# Side-chain replacements in a minibinder against a MarR-type helix-turn-helix protein

An arginine on a loop beside an exposed helix was the most distinctive residue of the site, engaged by both a glutamine and an aspartate of the starting 91-residue minibinder. It belonged to the target, an HTH marR-type domain-containing protein. All structures and binding effects described here were computed rather than measured, and may be mistaken.

Target sequence: MGKPSHLVEFEHMVLGRHQLSSTTRRHQEGRLERSAYIMLSRIEVQGPMSIGQLSDAFQLDVSTVNRQTAHAMRAGLLERIPDPEGGMARKFRLTEEGERRLREERDTHVKDLDRVFEDWSAEDVETFARYLQRFNTSVERITGQPWPRS

Starting binder: ERERVEEALDFLEENRDGPLSKADMQAILDFVWDAIVVVIDNDDDDDDDEEKEIFDLLDELIAFVENGDDDYKEFIDIAIRLLRIFLRALQ

Structure prediction before any mutation:
């Protein structure tokens, strides 16, 4: 008898439709766009990254990554630095403002999740997080696109 | 600013036949990045044709530097094209 993957597929589809922050949104002002949040989060955990590394990590065209990083620099969130390892490719590092904005955005996401989990036990939330991580790492093993975890 | 872009253009056109060292190419790329940050418009989505051209050209410049490509003449030509776009944007 096959595993009940259809249950996961259905809930994953429904999850993709929900916008958790839609009920608390006055967030457009000063909020990070989703792509910026994801990119800054990757650089935070991985350290300085080149355009090529970002392109590979997100499976995006180099021109798209150039645009995203340039906008992040204009917003004061990223800075270009010489490669600390002495390579020729410049790397992008979070500025102090970028770190601050990333923390604020993450805190907002966590607060939104706290509302969803209001009637959950702490044990159940931890178990849910553990299964999400197991699912994500299983997908990453198949795609060959690991997300580093600290 | 406009004056710095014009000076960079004059330099590149005077030195079009090179040679350029890898350090020179990196310095030009760093200047181009600084100029892009000033020029780009944050209130647009990613559909702007001129903005797409800017980033396509930037991609080529980055590739020259990262791959160690020594075709400095093509590098200079692309940089000149980018700087001319910047001058139009700064008007």
């Amino acid at each position: 008898m096959g595993k009940p993957s259809h249950l996961v597929e259905f809930e994953h589809m429904v999850l993709g439709r929900h916008q958790l922050s839609s009920t608390t949104r006055r967030h457009q002002e000063g909020r990070l766009e989703r792509s910026a949040y994801i990119m800054l989060s990757r650089i935070e955990v991985q350290g300085p990254m080149s355009i090529g590394q970002l392109s590979d990590a997100f499976q995006l065209d180099v021109s798209t990554v150039n645009r995203q990083t340039a906008h992040a620099m204009r917003a004061g969130l990223l800075e270009r630095i010489p490669d600390p390892e002495g390579g020729m490719a410049r790397k992008f590092r979070l500025t102090e403002e970028g770190e601050r904005r990333l923390r604020e955005e993450r805190d907002t996401h966590v607060k939104d999740l706290d509302r969803v989990f209001e009637d959950w036990s702490a044990e159940d939330v931890e178990t849910f997080a553990r299964y999400l991580q197991r699912f994500n790492t299983s997908v990453e093993r198949i795609t060959g696109q690991p997300w580093p975890r600290s | 600013e406009r004056e710095r872009v014009e000076e960079a253009l004059d330099f590149l056109e005077e030195n079009r036949d090179g040679p350029l060292s890898k350090a020179d190419m990196q310095a030009i790329l760093d200047f181009v990045w600084d100029a892009i940050v000033v020029v780009i418009d944050n209130d647009d989505d990613d559909d702007d044709d001129e903005e797409k051209e800017i980033f396509d050209l930037l991609d080529e410049l980055i590739a020259f530097v990262e791959n160690g490509d020594d075709d400095y003449k093509e590098f200079i030509d692309i940089a000149i094209r980018l700087l001319r776009i910047f001058l139009r944007a700064l008007q």

On the binder's second helix, Gln26 and Asp30 met that arginine, Arg90, while Trp33 lay against target Asn66, Ala70, Met73, Arg80 and Phe92. Binder Val37, Val38 and Ile40 gathered around target Arg74, and the binder's third helix ran along the target from Val62 to His71. Each mutant was made from the best design so far, the incumbent, and compared with it.

## 1. F55V and D56V

The first mutant altered the binder's third helix, where Phe55 rested on target Asn66, Arg67 and Ala70, and Asp56 grazed target Ser63. Together, F55V and D56V compromised predicted affinity. No reliable pose emerged. Losing the broad aromatic surface was a plausible cause, although neither replacement was tested alone.

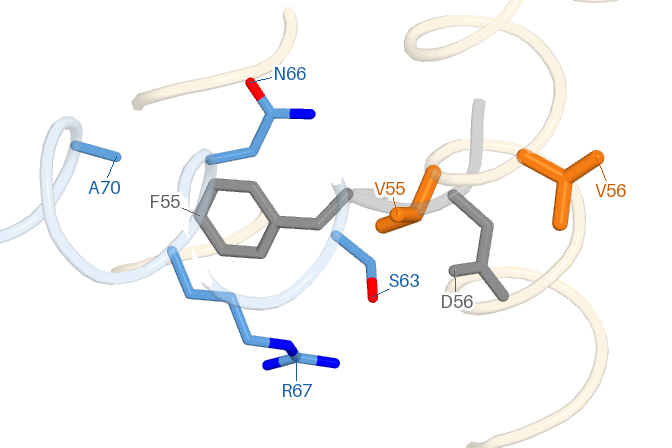
F55V and D56V near target Ser63, Asn66, Arg67 and Ala70, with old side chains gray, new ones orange and target residues blue. In every panel, a dashed line is a polar contact in that particular model; only those that persist from model to model count as bonds in the text.

## 2. D44S and A89L

Neither binder Asp44, in a loop, nor binder Ala89, on the fourth helix, had a lasting contact with the target. Carrying D44S and A89L, the binder was predicted to bind better, and became the incumbent. Neither new residue engaged the target steadily, so the contacts left the gain unexplained.

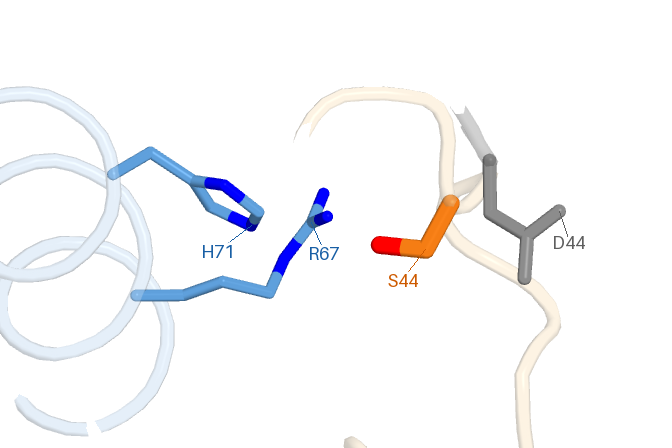
D44S, shown with target Arg67 and His71.

## 3. Q26Y

Binder Gln26 lay against target Arg90 and hydrogen-bonded to it. Modelling suggested that Q26Y severely hindered recognition of the target. The mutant could not be placed with confidence; perhaps the rigid ring did not fit where a slender, flexible amide had.

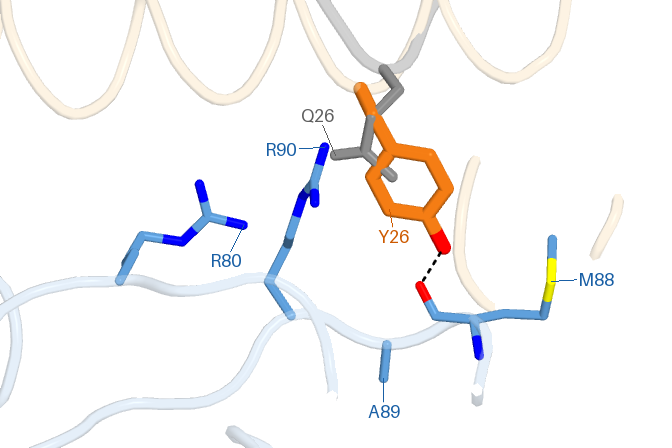
Q26Y, shown with target Arg80, Met88, Ala89 and Arg90.

## 4. D43E

Asp43, in the binder's acidic loop, had no regular partner on the target. Once D43E was introduced, predicted binding became neither tighter nor weaker, and the incumbent stayed. Glutamate kept the charge and likewise found no partner.

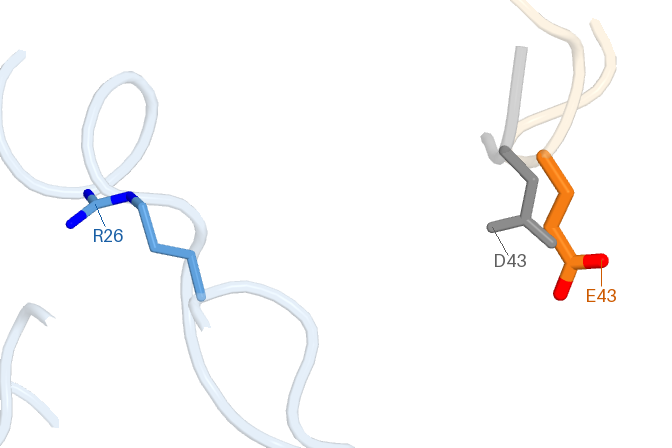
D43E, shown with target Arg26.

## 5. I40L

Binder Ile40 touched target Ala70, His71 and Arg74, with a backbone hydrogen bond to the last. Put simply, I40L left the modelled binder sticking much as before, and was not retained. Leucine gave up packing against Arg74 but preserved the other contacts, which apparently sufficed.

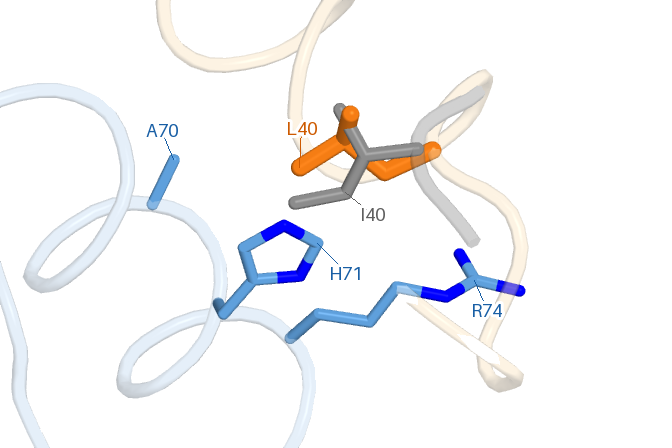
I40L, shown with target Ala70, His71 and Arg74.

## 6. N42D

Binder Asn42 hydrogen-bonded to target His71 and leaned on target Arg74. The N42D replacement spared predicted affinity, leaving the incumbent in place. Aspartate traded the hydrogen bond for a salt bridge to Arg74, while binder Gln26 gained a bond to the backbone of target Met88. These changes may have cancelled, since exposed charges often pair for little net gain.

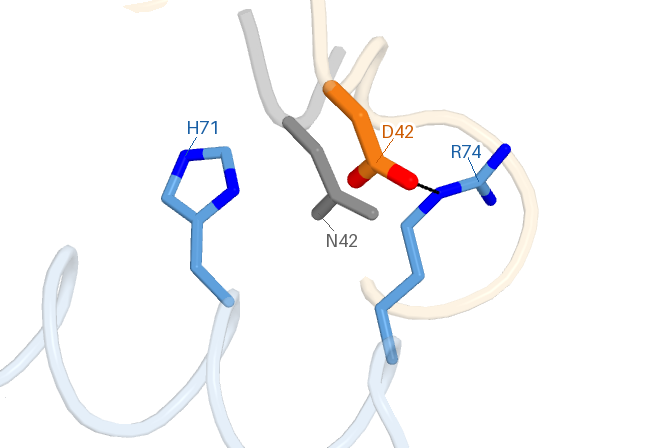
N42D, shown with target His71 and Arg74.

## 7. I40L and D46Y

This mutant combined I40L, beside target Ala70, His71 and Arg74, with replacement of binder Asp46, which formed a salt bridge with target Arg67. Carrying both, the binder was predicted to bind worse than the incumbent. Tyr46 found no stable contact, and binder residues 37 and 40 lost their backbone bonds to Arg74, although binder Asp59 gained a bond to the backbone of target Ser63. Because I40L alone had been neutral, D46Y or the combination was probably responsible.

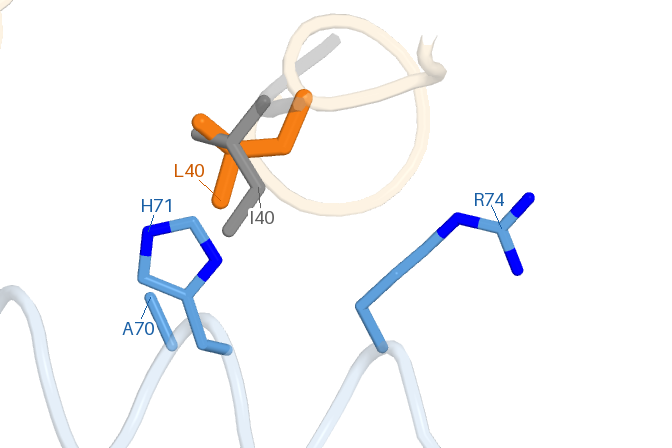
The I40L replacement of this pair, shown with target Ala70, His71 and Arg74.

## 8. I62T

Ile62, on the binder's third helix, only brushed target Asn66. Modelling suggested that I62T enhanced recognition, and this mutant became the incumbent. Threonine settled against target Ile51 and Val62 and hydrogen-bonded to Asn66, while binder Gln26 bonded to the backbone of target Met88. The smaller side chain may have allowed the helix to seat more closely.

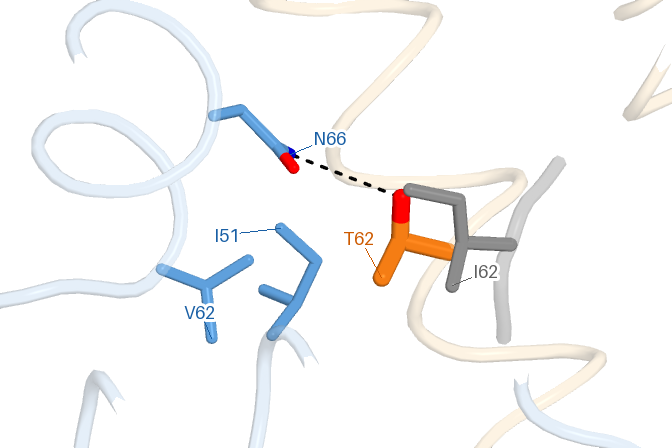
I62T, shown with target Ile51, Val62 and Asn66.

## 9. N42H

In the new incumbent, binder Asn42 contacted target His71 and Arg74, hydrogen-bonding to the former. With N42H introduced, computed binding was neither tighter nor weaker, and the replacement was set aside. Histidine merely skimmed Arg74, suggesting that the contacts at this position contributed little.

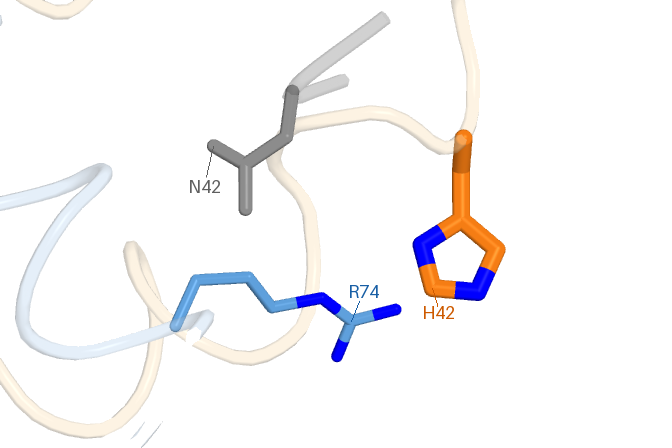
N42H near target Arg74, with the old binder laid onto the new pose.

## 10. K22S and D30E

Binder Lys22 scarcely reached target Met88, whereas binder Asp30 formed salt bridges with target Arg80 and Arg90. In short, K22S and D30E made the modelled binder stick less tightly. Glu30 kept both bridges and pressed against Arg90, but Ser22 had no steady contact and binder Thr62 lost touch with target Ile51. The longer acid may have shifted the binder, though the two replacements could not be separated.

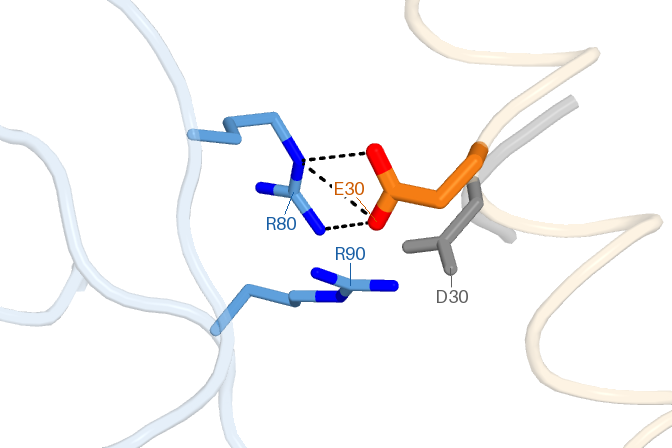
D30E, shown with target Arg80 and Arg90.

## 11. L58R

Binder Leu58 sat against target Asn66. The L58R replacement sharply reduced predicted affinity, and no dependable pose was found. A long, charged side chain probably suited neither the space that leucine had filled nor a surface already rich in arginine.

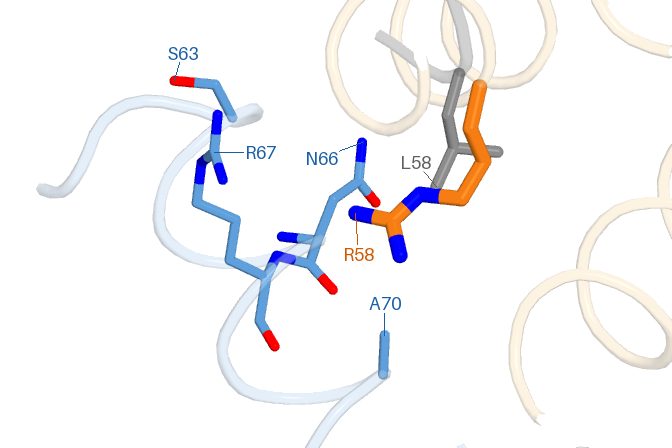
L58R laid onto the earlier design's pose, with target Ser63, Asn66, Arg67 and Ala70.

## 12. D47S

Asp47, in the binder's loop, made only glancing contact with target Arg67. Carrying D47S, the binder was expected to bind like the incumbent, which was kept. Serine had no persistent contact, and binder Val38 lost its backbone bond to target Arg74, apparently at little cost.

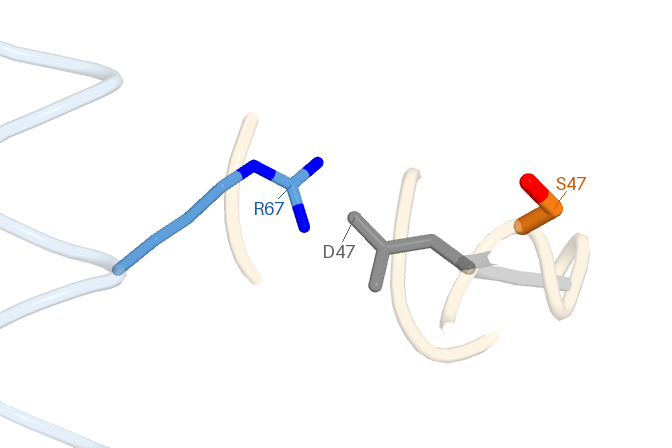
D47S, shown with target Arg67.

## 13. L58I and E66Q

Binder Leu58 rested on target Asn66, while binder Glu66 lightly touched target Ser50, Ile51, Gly52 and Ala89. Modelling suggested that L58I with E66Q greatly hindered recognition. Ile58 hardly reached Asn66, and Gln66 remained peripheral. Binder Gln26 lost its bond to target Met88 and its packing against Arg90, and binder Trp33 parted from target Ile51. New salt bridges to target Arg67 and Arg74 did not compensate. Altered branching at position 58, lost charge at 66, or both may have disturbed the fit.

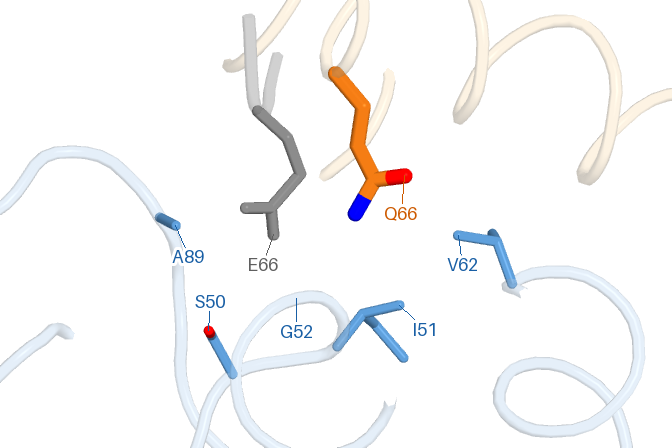
E66Q, shown with target Ser50, Ile51, Gly52, Val62 and Ala89.

## 14. I36W

Ile36, on the binder's second helix, just reached target Ala70. Once I36W was introduced, the design became a far weaker binder in the prediction. Its placement was uncertain, but so large a ring could have crowded the interface or the binder's own helices.

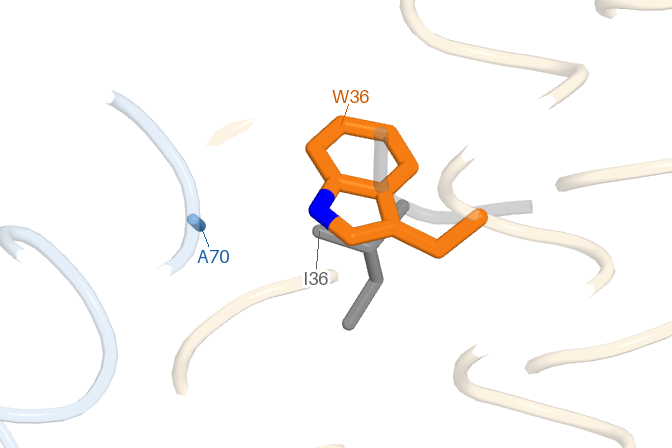
I36W, shown with target Ala70.

## 15. Q26E and I36D

Binder Gln26 lay against target Met88 and Arg90 and bonded to the Met88 backbone, while binder Ile36 grazed target Ala70. Put simply, Q26E and I36D were predicted to make the binder stick much less tightly. No trustworthy pose resulted. Glutamate lacks the amide's hydrogen-bond donor, and aspartate put a charge at a previously hydrophobic position; either could have accounted for the loss.

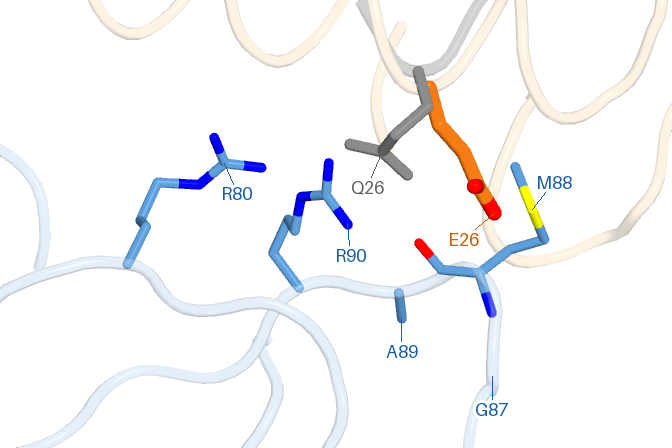
Q26E laid onto the earlier design's pose, with target Arg80, Gly87, Met88, Ala89 and Arg90.

## 16. T62V

Binder Thr62 contacted target Ile51 and Val62 and hydrogen-bonded to target Asn66. The T62V replacement left predicted affinity about the same, and threonine was retained. The new valine made no steady contact, binder Trp33 lost target Ile51, and binder Glu51 gained a bond to target His71. Since valine matches threonine in size but lacks its hydroxyl, the earlier gain over isoleucine probably owed more to reduced bulk than to hydrogen bonding.

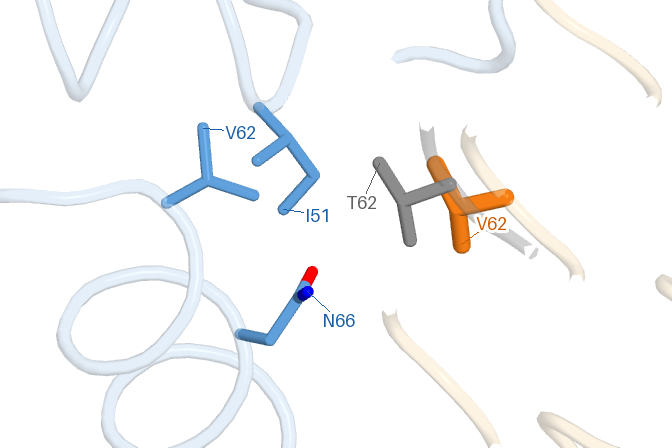
T62V, shown with target Ile51, Val62 and Asn66.

## 17. D59A

Binder Asp59 lay against target Ser63 and hydrogen-bonded to target Asn66. Carrying D59A, the binder was predicted to bind far better, and displaced the incumbent. Alanine nestled against target Val62 and Ser63. Binder Asp56 and the backbone of binder Phe55 gained hydrogen bonds to Ser63, as did binder Glu51 to target His71. Removing a carboxylate, which is costly to strip of water, probably let the helices approach more closely.

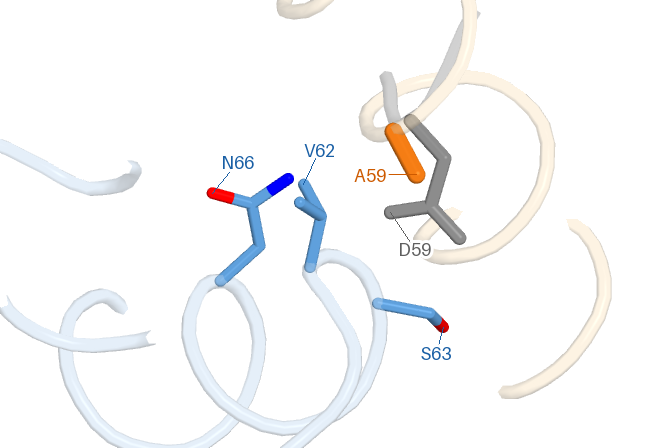
D59A, shown with target Val62, Ser63 and Asn66.

## The final design and the target's preferences

The best design carried D44S, D59A, I62T and A89L, and was predicted to bind far better than the starting design, with a confidently modelled interface.

Final binder: ERERVEEALDFLEENRDGPLSKADMQAILDFVWDAIVVVIDNDSDDDDDEEKEIFDLLAELTAFVENGDDDYKEFIDIAIRLLRIFLRLLQ

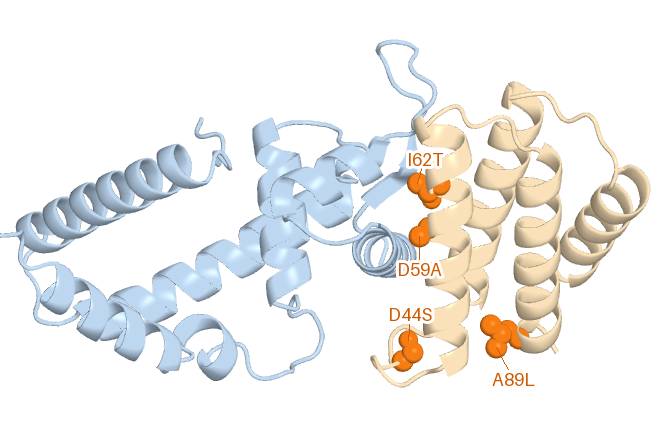
The final complex, with the target pale blue, the binder pale orange and side chains that differ from the start as orange spheres.

On the binder's second helix, the predictions favored glutamine at 26 against target Met88 and Arg90 and, less certainly, a short acid at 30 for target Arg80 and Arg90. Binder Trp33 covered a broad patch including target Met73 and Phe92, although it was never varied. The binder backbone at 37, 38 and 40 held target Arg74, with either isoleucine or leucine serving at 40.

On the third helix, the predictions favored hydrophobic residues against target Asn66, namely leucine at 58 and probably phenylalanine at 55. Facing target Val62 they favored small ones: alanine at 59, and threonine or valine at 62. Binder loop positions 42, 43 and 47 tolerated the replacements tried. The clearest things to avoid were large aromatics at 26 or 36, arginine at 58 and aspartate at 59. Despite the target's many arginines, the predictions appeared to reward close fit more than additional salt bridges.